# Reading the interface of a minibinder for a Bacteroidota aspartic protease

The target is a TIGR02281 family clan AA aspartic protease from Bacteroidota, possibly just one domain of the protein. Its site combines exposed strands, a helical face and neighboring loops. The binder has 73 residues, forming a short N-terminal strand and two helices.

Target sequence: MQERWEASRTESVQVQRAGGSNILKMREERGTYYVPITINGIPMEFIFDTGASIISISAAEAIFLMRQGKLLESDILGTSYFSDATGTISEGTRINLREVQIGNKKLTNVEASVVHNMEAPLLLGQSALNRFGKVTIDYRNNQLTLE

Starting binder: RFKFRPLSRREARRAARRAARRLWRYFREYVRRLRRRARRRGGGGSEEDFLAAYRFFFLLFKHTVRELRRLMQ

This is the structural model for those sequences.
Amino acid sequence: MQERWEASRTESVQVQRAGGSNILKMREERGTYYVPITINGIPMEFIFDTGASIISISAAEAIFLMRQGKLLESDILGTSYFSDATGTISEGTRINLREVQIGNKKLTNVEASVVHNMEAPLLLGQSALNRFGKVTIDYRNNQLTLE
Amino acid sequence: RFKFRPLSRREARRAARRAARRLWRYFREYVRRLRRRARRRGGGGSEEDFLAAYRFFFLLFKHTVRELRRLMQ
């Protein structure tokens, strides 16, 4: 694991310098599209959700990041409030993600919300997507292009 | 689907009170899941998982109480 991690990081840096368009392969499962996202150096898989206003993760992922030293106490910013599809107001935790890598692009200091439910989905929302000028979805080829 | 919107001061106060009460439930549920996972793996290696969970939920309690105090002033 650690050996593959280090080799992957080195190879990824060189590829980033050569890359043009930022094209990602999405994984489809029962109508849901998943995008590979690296959070503070940890690879994860997020649901592509244009209806979400911000990146959200579950409590399980937040705790894992803390255990790995990748989410610090200073990255916990306070309480957030959101509504679900029924209009019910729920609470979560605002956090700072120091590095979010999507394909060949690295974003720094991206605010996210932790949904306290252990089973909450990982959502890639507008707060990350609006860092790009053009977002193109090709559902036939399961591709996401971020420019 | 989750949407973030501004809350009135009164709405935020109510939400913070609910959050404080619910965080205990979430913590207990998380610990129960950790115990089930540890039993399946023969009971080893769960102390770090518990401490990380405790630390996370303690910070959440601290921030929720701080926010409630701010809103009550």

Structures and outcomes here are all computed, with each change judged from a predicted complex and nothing measured. Each step modifies the current lead, the best design so far. Residues belong to the binder unless marked as the target's.

## 1. Tyr26Pro + Ala52Ile + Arg55Phe

This combination is predicted to hurt binding badly. Originally, Tyr26 rests against target His116, while Ala52 and Arg55 in the second helix meet target Arg67 and Met66. The variant cannot be placed reliably. Proline could disrupt the first helix, but the other replacements may share the blame.

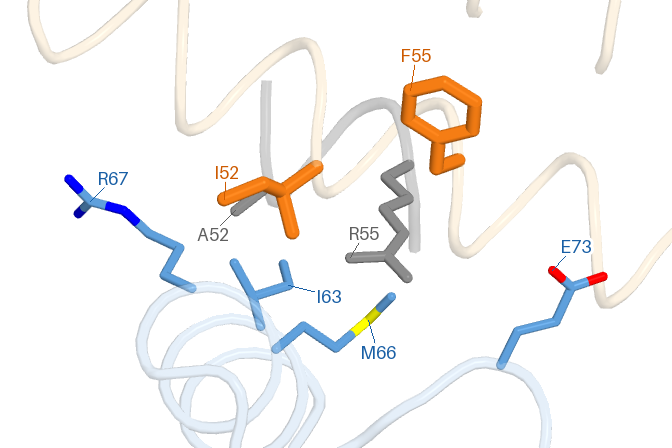
Ala52Ile and Arg55Phe near target Ile63, Met66, Arg67 and Glu73, with old side chains gray, new ones orange and target residues blue. Here and below, any dashes link polar atoms that lie close in one sampled model; the description keeps to bonds found in a majority of the models.

## 2. Leu59Lys

The Leu59Lys mutant should bind less avidly than the current lead. Leu59, in the second helix, lies against target Glu73 and Ile76, and with lysine the placement becomes uncertain. A nonpolar partner for the isoleucine seems to matter more than a possible charge pair with the glutamate.

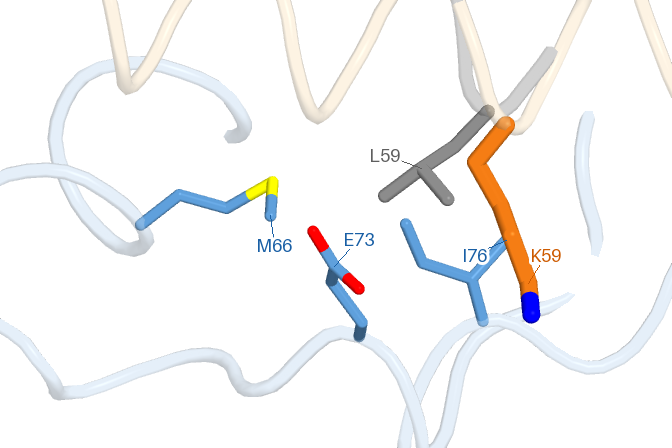
Leu59Lys with target Met66, Glu73 and Ile76.

## 3. Lys3Tyr + Gly45Ala

With Lys3Tyr + Gly45Ala installed, the design is expected to be a superior binder, and it becomes the current lead. Strand position 3 keeps its backbone hydrogen bond to target Ser83, while loop position 45 loses a glancing contact with target Arg67. These contacts don't explain the gain. Tyrosine suits strands and alanine restricts a flexible loop, so either might help.

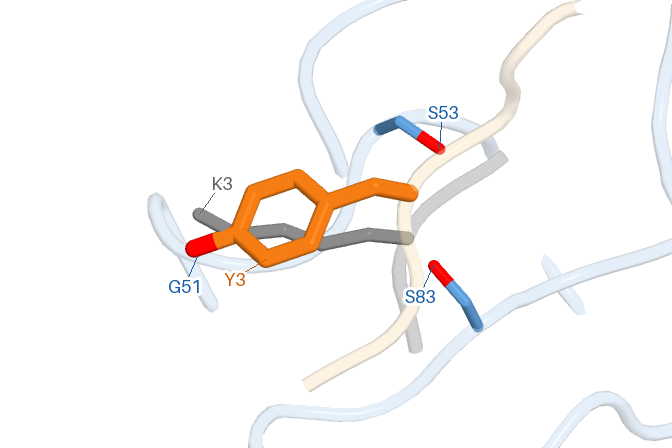
Lys3Tyr with target Gly51, Ser53 and Ser83.

## 4. Ala12Lys + Phe57Met

This variant is predicted to perform on par with the current lead and is not kept. In the first helix, Lys12 reaches target Tyr81, which alanine only grazes. In the second, position 57 trades a faint contact with target Ile63 for one with target Met118. Both positions seem peripheral here, though opposing effects could cancel.

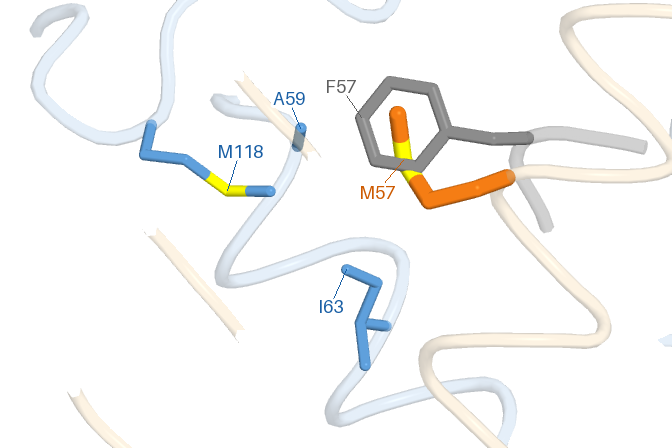
Phe57Met with target Ala59, Ile63 and Met118.

## 5. Tyr30Val

The Tyr30Val variant should engage the target about as strongly as the current lead, which stays. From the first helix, tyrosine covers target Ala60, Ile63 and Met118. Valine retains only the methionine, while Ala53 picks up target Ile63. A small hydrophobic side chain apparently suffices.

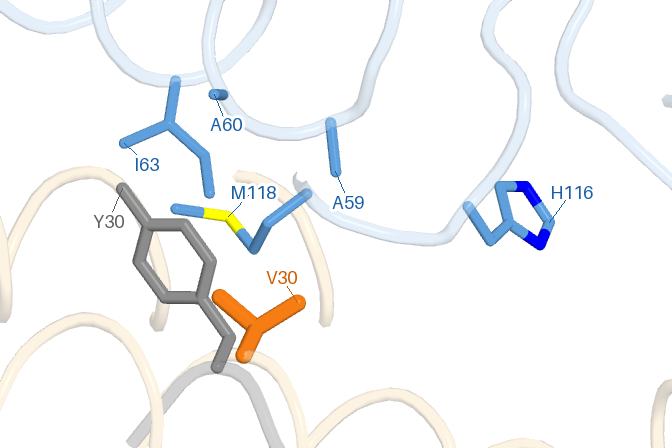
Tyr30Val with target Ala59, Ala60, Ile63, His116 and Met118.

## 6. Tyr30Arg + Glu48Asp

In the prediction, this pair renders the binder far less potent. Tyr30 sits on the hydrophobic patch just described, Glu48 only brushes target Arg67, and the variant has no dependable placement. Since valine is tolerated at position 30, introducing charge there is a likelier problem than losing the ring. Glu48Asp may also contribute.

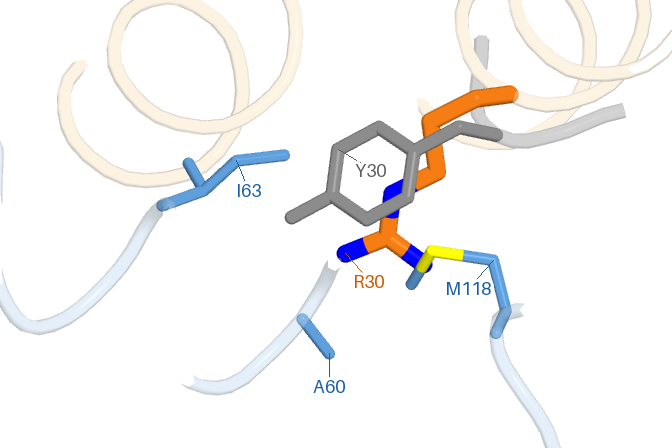
Tyr30Arg, laid onto the earlier design's pose, with target Ala60, Ile63 and Met118.

## 7. Arg22Lys + Phe56His

Modelled binding suffers heavily with this pair. Arg22 forms a salt bridge with target Glu91, and Phe56 nestles among target Ala59, Ala62, Ile63 and Met66. Afterwards, the binder's position is uncertain. Polar histidine looks ill-suited to that greasy surface, although lysine's shorter reach could matter too.

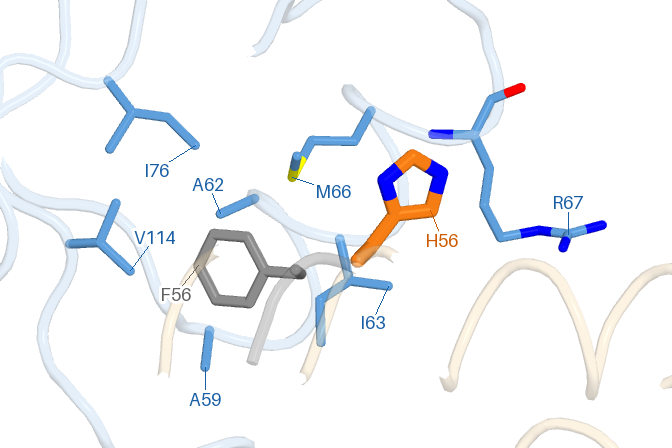
Phe56His with target Ala59, Ala62, Ile63, Met66, Arg67, Ile76 and Val114.

## 8. Glu67Asp

The Glu67Asp mutant should bind much as the current lead does and is set aside. Late in the second helix, glutamate leans on target Tyr81, whereas the shorter aspartate hydrogen-bonds to target Thr79 and Tyr81. Arg5 also gains a hydrogen bond to target Ser83. Such bonds may bring little because they replace bonds to water.

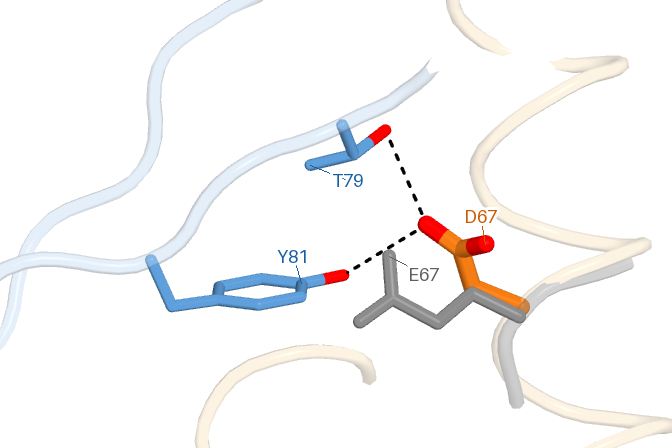
Glu67Asp with target Thr79 and Tyr81.

## 9. Ala15Gly + Ala19Glu + Lys62Gly

With these installed, the design is predicted to be a far inferior binder. Ala15 and Ala19 face target Tyr81 and Glu91, and Lys62 pairs with target Glu73. No trustworthy arrangement emerges for the variant. Glycines can loosen both helices, and Glu19 would put an acid opposite an acid, but these effects can't be separated.

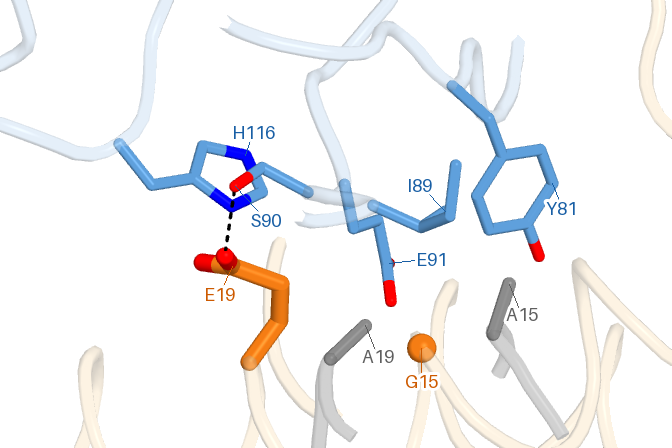
Ala19Glu and Ala15Gly with target Tyr81, Ile89, Ser90, Glu91 and His116.

## 10. Arg22Lys + Ala52Arg + Lys62Glu

This variant performs far worse than the current lead in the prediction. The original residues meet target Glu91, Arg67 and Glu73, respectively, and the new contacts can't be read reliably. Arg52 would face another arginine and Glu62 another glutamate, so repulsion is plausible. Arg22Lys again comes with other replacements, leaving its own effect unknown.

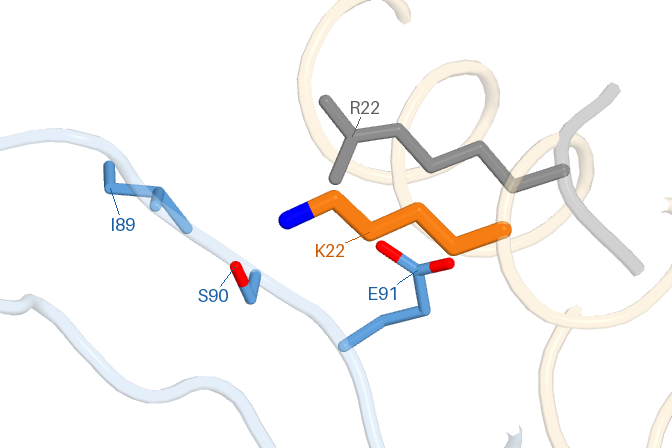
Arg22Lys, laid onto the earlier design's pose, with target Ile89, Ser90 and Glu91.

## 11. Tyr26Thr

The Tyr26Thr variant is predicted to engage the target more strongly and becomes the current lead. Tyrosine presses against the target loop at His116 and Asn117, while threonine only skims target His116 and Met118. Less contact doesn't itself explain the gain, but the ring may have crowded this loop.

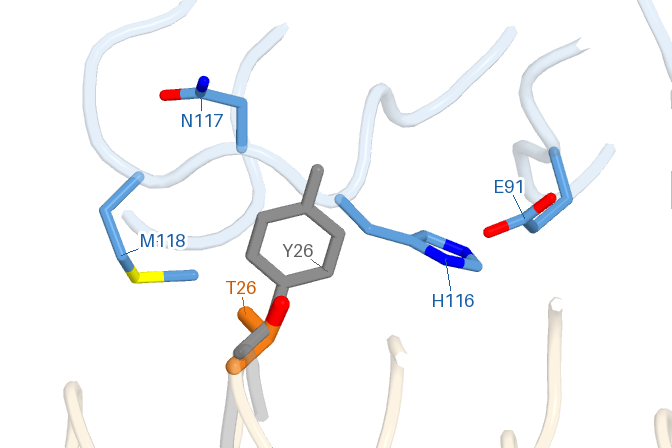
Tyr26Thr with target Glu91, His116, Asn117 and Met118.

## 12. Arg1Asn + Tyr30Val + Leu60Val

These replacements should make the binder more potent, and all are carried forward. Asn1 stays against target Gly51 but gives up arginine's salt bridge to target Asp49. Val30 again keeps only target Met118, and Val60, in the second helix, keeps target Thr93 while releasing target His116.

Meanwhile, Thr26 settles against target His116, Phe56 reaches target Val114, and Thr64 hydrogen-bonds to target Glu91. Smaller side chains may let the helices seat better. No single replacement earns the credit, and Tyr30Val alone was neutral on an earlier lead.

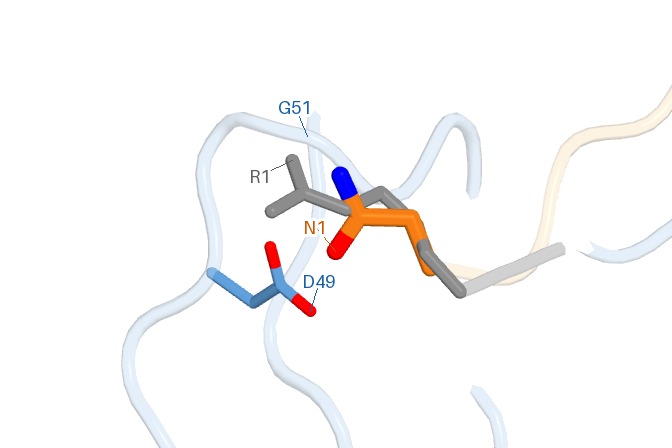
Arg1Asn with target Asp49 and Gly51.

## 13. Leu34Tyr

Leu34Tyr neither helps nor hurts predicted binding, so the current lead stands. Leucine, in the first helix, makes no consistent contact, whereas tyrosine reaches target Ile63 and Met118. Elsewhere, Phe57 gains target Ala59, and Glu67 gains target Thr79 but loses a hydrogen bond to target Tyr81. Extra coverage of this patch seems to add little overall.

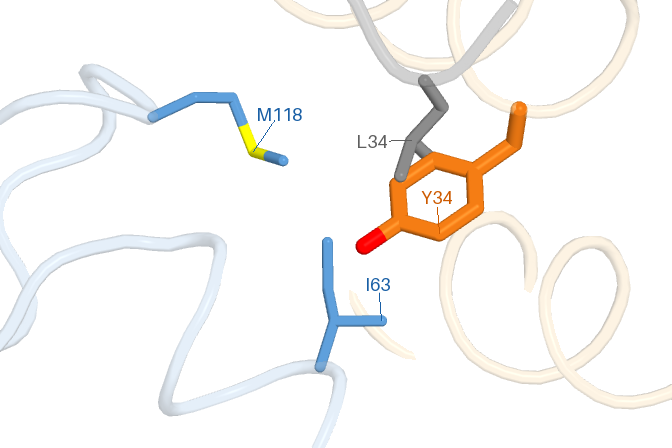
Leu34Tyr with target Ile63 and Met118.

## 14. Arg33His

The Arg33His mutant should bind more avidly and takes over as the current lead. In the first helix, arginine's salt bridge to target Glu119 gives way to a histidine lying against target Met118 and Glu119. Phe56 loses target Ile63 but gains target Leu71, and Phe57 reaches target His116. A compact ring may suit this loop better than a long, flexible charged chain.

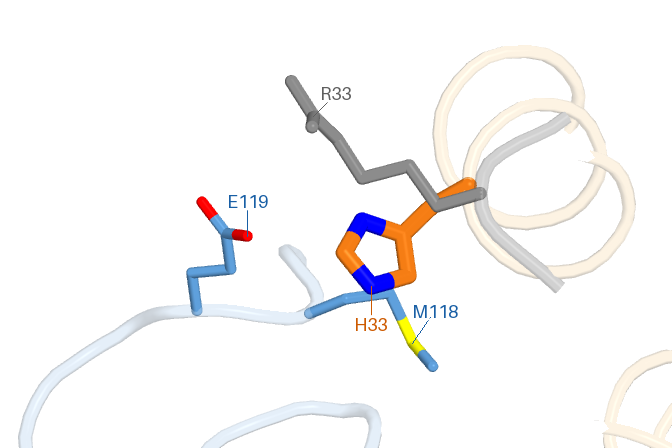
Arg33His with target Met118 and Glu119.

## 15. Phe4Leu

With Phe4Leu installed, the design is expected to be an equivalent binder, and it is not adopted. Leucine keeps the strand's backbone hydrogen bond to target Ser53 and its contacts with target Ile54 and Phe82, but loses target Ser56, Tyr81 and Ser113. A new backbone hydrogen bond between Arg5 and target Tyr81 may compensate.

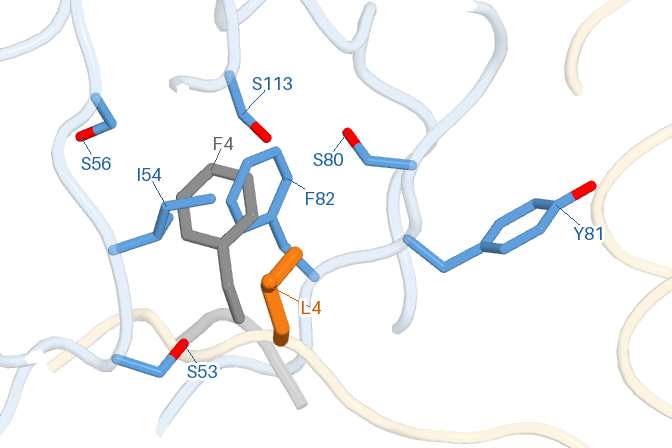
Phe4Leu with target Ser53, Ile54, Ser56, Ser80, Tyr81, Phe82 and Ser113.

## 16. Phe58Asp

The Phe58Asp variant is predicted to perform on par with the current lead, which is retained. Neither side chain steadily touches the target from this second-helix position, which probably explains why so drastic a change is tolerated. The salt bridge from Lys62 to target Glu73 disappears, suggesting it is dispensable here.

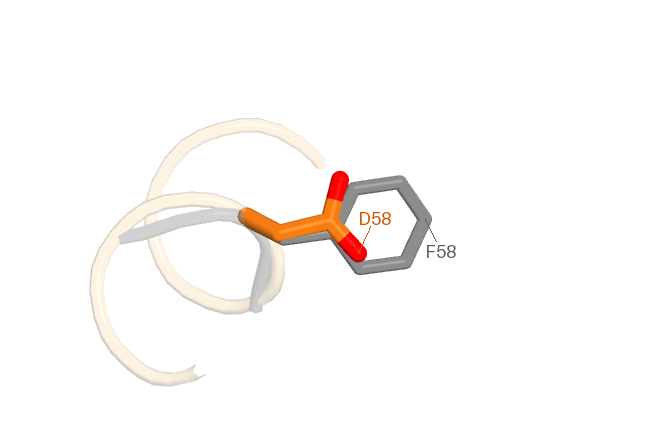
Phe58Asp, with no target residue close enough to be drawn.

## 17. Phe2Leu

The Phe2Leu variant should engage the target about as strongly as the current lead and is not carried forward. Both side chains contact target Phe82 and Asp84, with leucine exchanging target Pro121 for Leu123. This strand position appears to accept either an aromatic or an aliphatic hydrophobe.

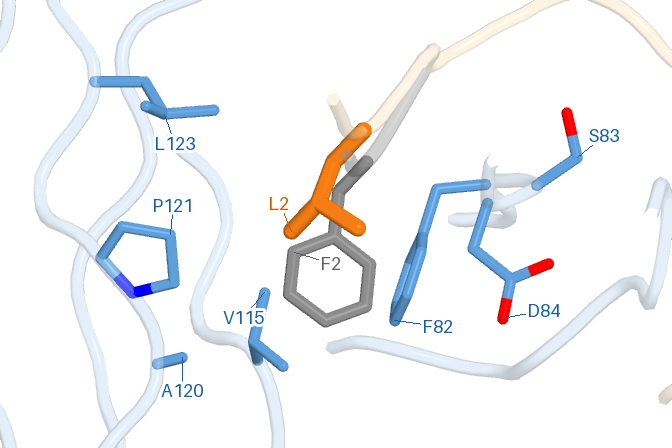
Phe2Leu with target Phe82, Ser83, Asp84, Val115, Ala120, Pro121 and Leu123.

## 18. Phe4Leu + Ala16Leu

This pair is predicted to render the binder less potent and is dropped. Leu4 behaves as in step 15, while first-helix position 16 goes from grazing target Tyr81 to resting on target Thr79. Arg18 and Arg22 gain salt bridges to target Glu91, but Phe57, Thr64 and Glu67 lose their contacts with target His116, Glu91 and Thr79, respectively. Phe4Leu alone is neutral, which implicates Ala16Leu, by itself or in combination. Its bulk may displace the second helix.

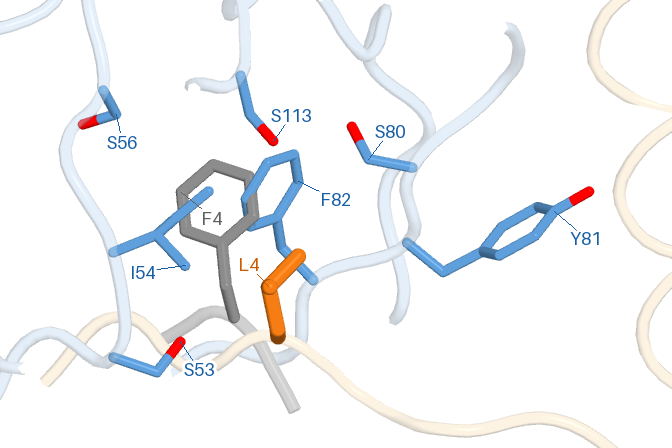
Phe4Leu with target Ser53, Ile54, Ser56, Ser80, Tyr81, Phe82 and Ser113.

## The resulting design and what this target wants

The best design comes from step 14 and carries Arg1Asn + Lys3Tyr + Tyr26Thr + Tyr30Val + Arg33His + Gly45Ala + Leu60Val. Its interface is modelled confidently, and it is predicted to bind far better than the start.

Final binder: NFYFRPLSRREARRAARRAARRLWRTFREVVRHLRRRARRRGGGASEEDFLAAYRFFFLVFKHTVRELRRLMQ

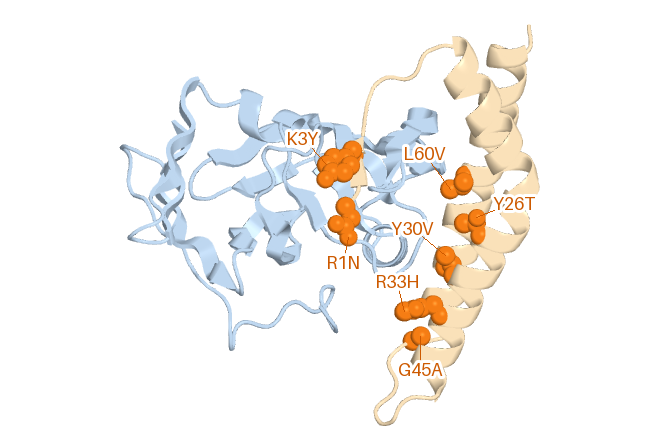
The whole final complex, with the target pale blue, the binder pale orange and side chains that differ from the start as orange spheres.

The predictions favor a strand whose backbone bonds to target Ser83 and Ser53, with phenylalanine or leucine at positions 2 and 4 against target Phe82. Along the first helix, they favor small residues facing target Tyr81 and Glu91, as alanines 15, 16 and 19 do, and compact ones near the target loop from His116 to Glu119: Thr26, His33, and valine as an adequate choice at 30.

On the second helix, they favor keeping Phe56 against target Ala62, Met66, Leu71, Ile76 and Val114, with nonpolar Leu59 beside it. Thr64 and Glu67 supply hydrogen bonds to target Glu91 and Tyr81, though additional polar contacts don't reliably improve predicted binding.

The clearest thing to avoid is lysine at 59, followed by added bulk at 16. Combined replacements also argue, less conclusively, against charge at 30, a polar residue at 56, proline or glycine within the helices, and like charges opposite target Arg67, Glu73 or Glu91.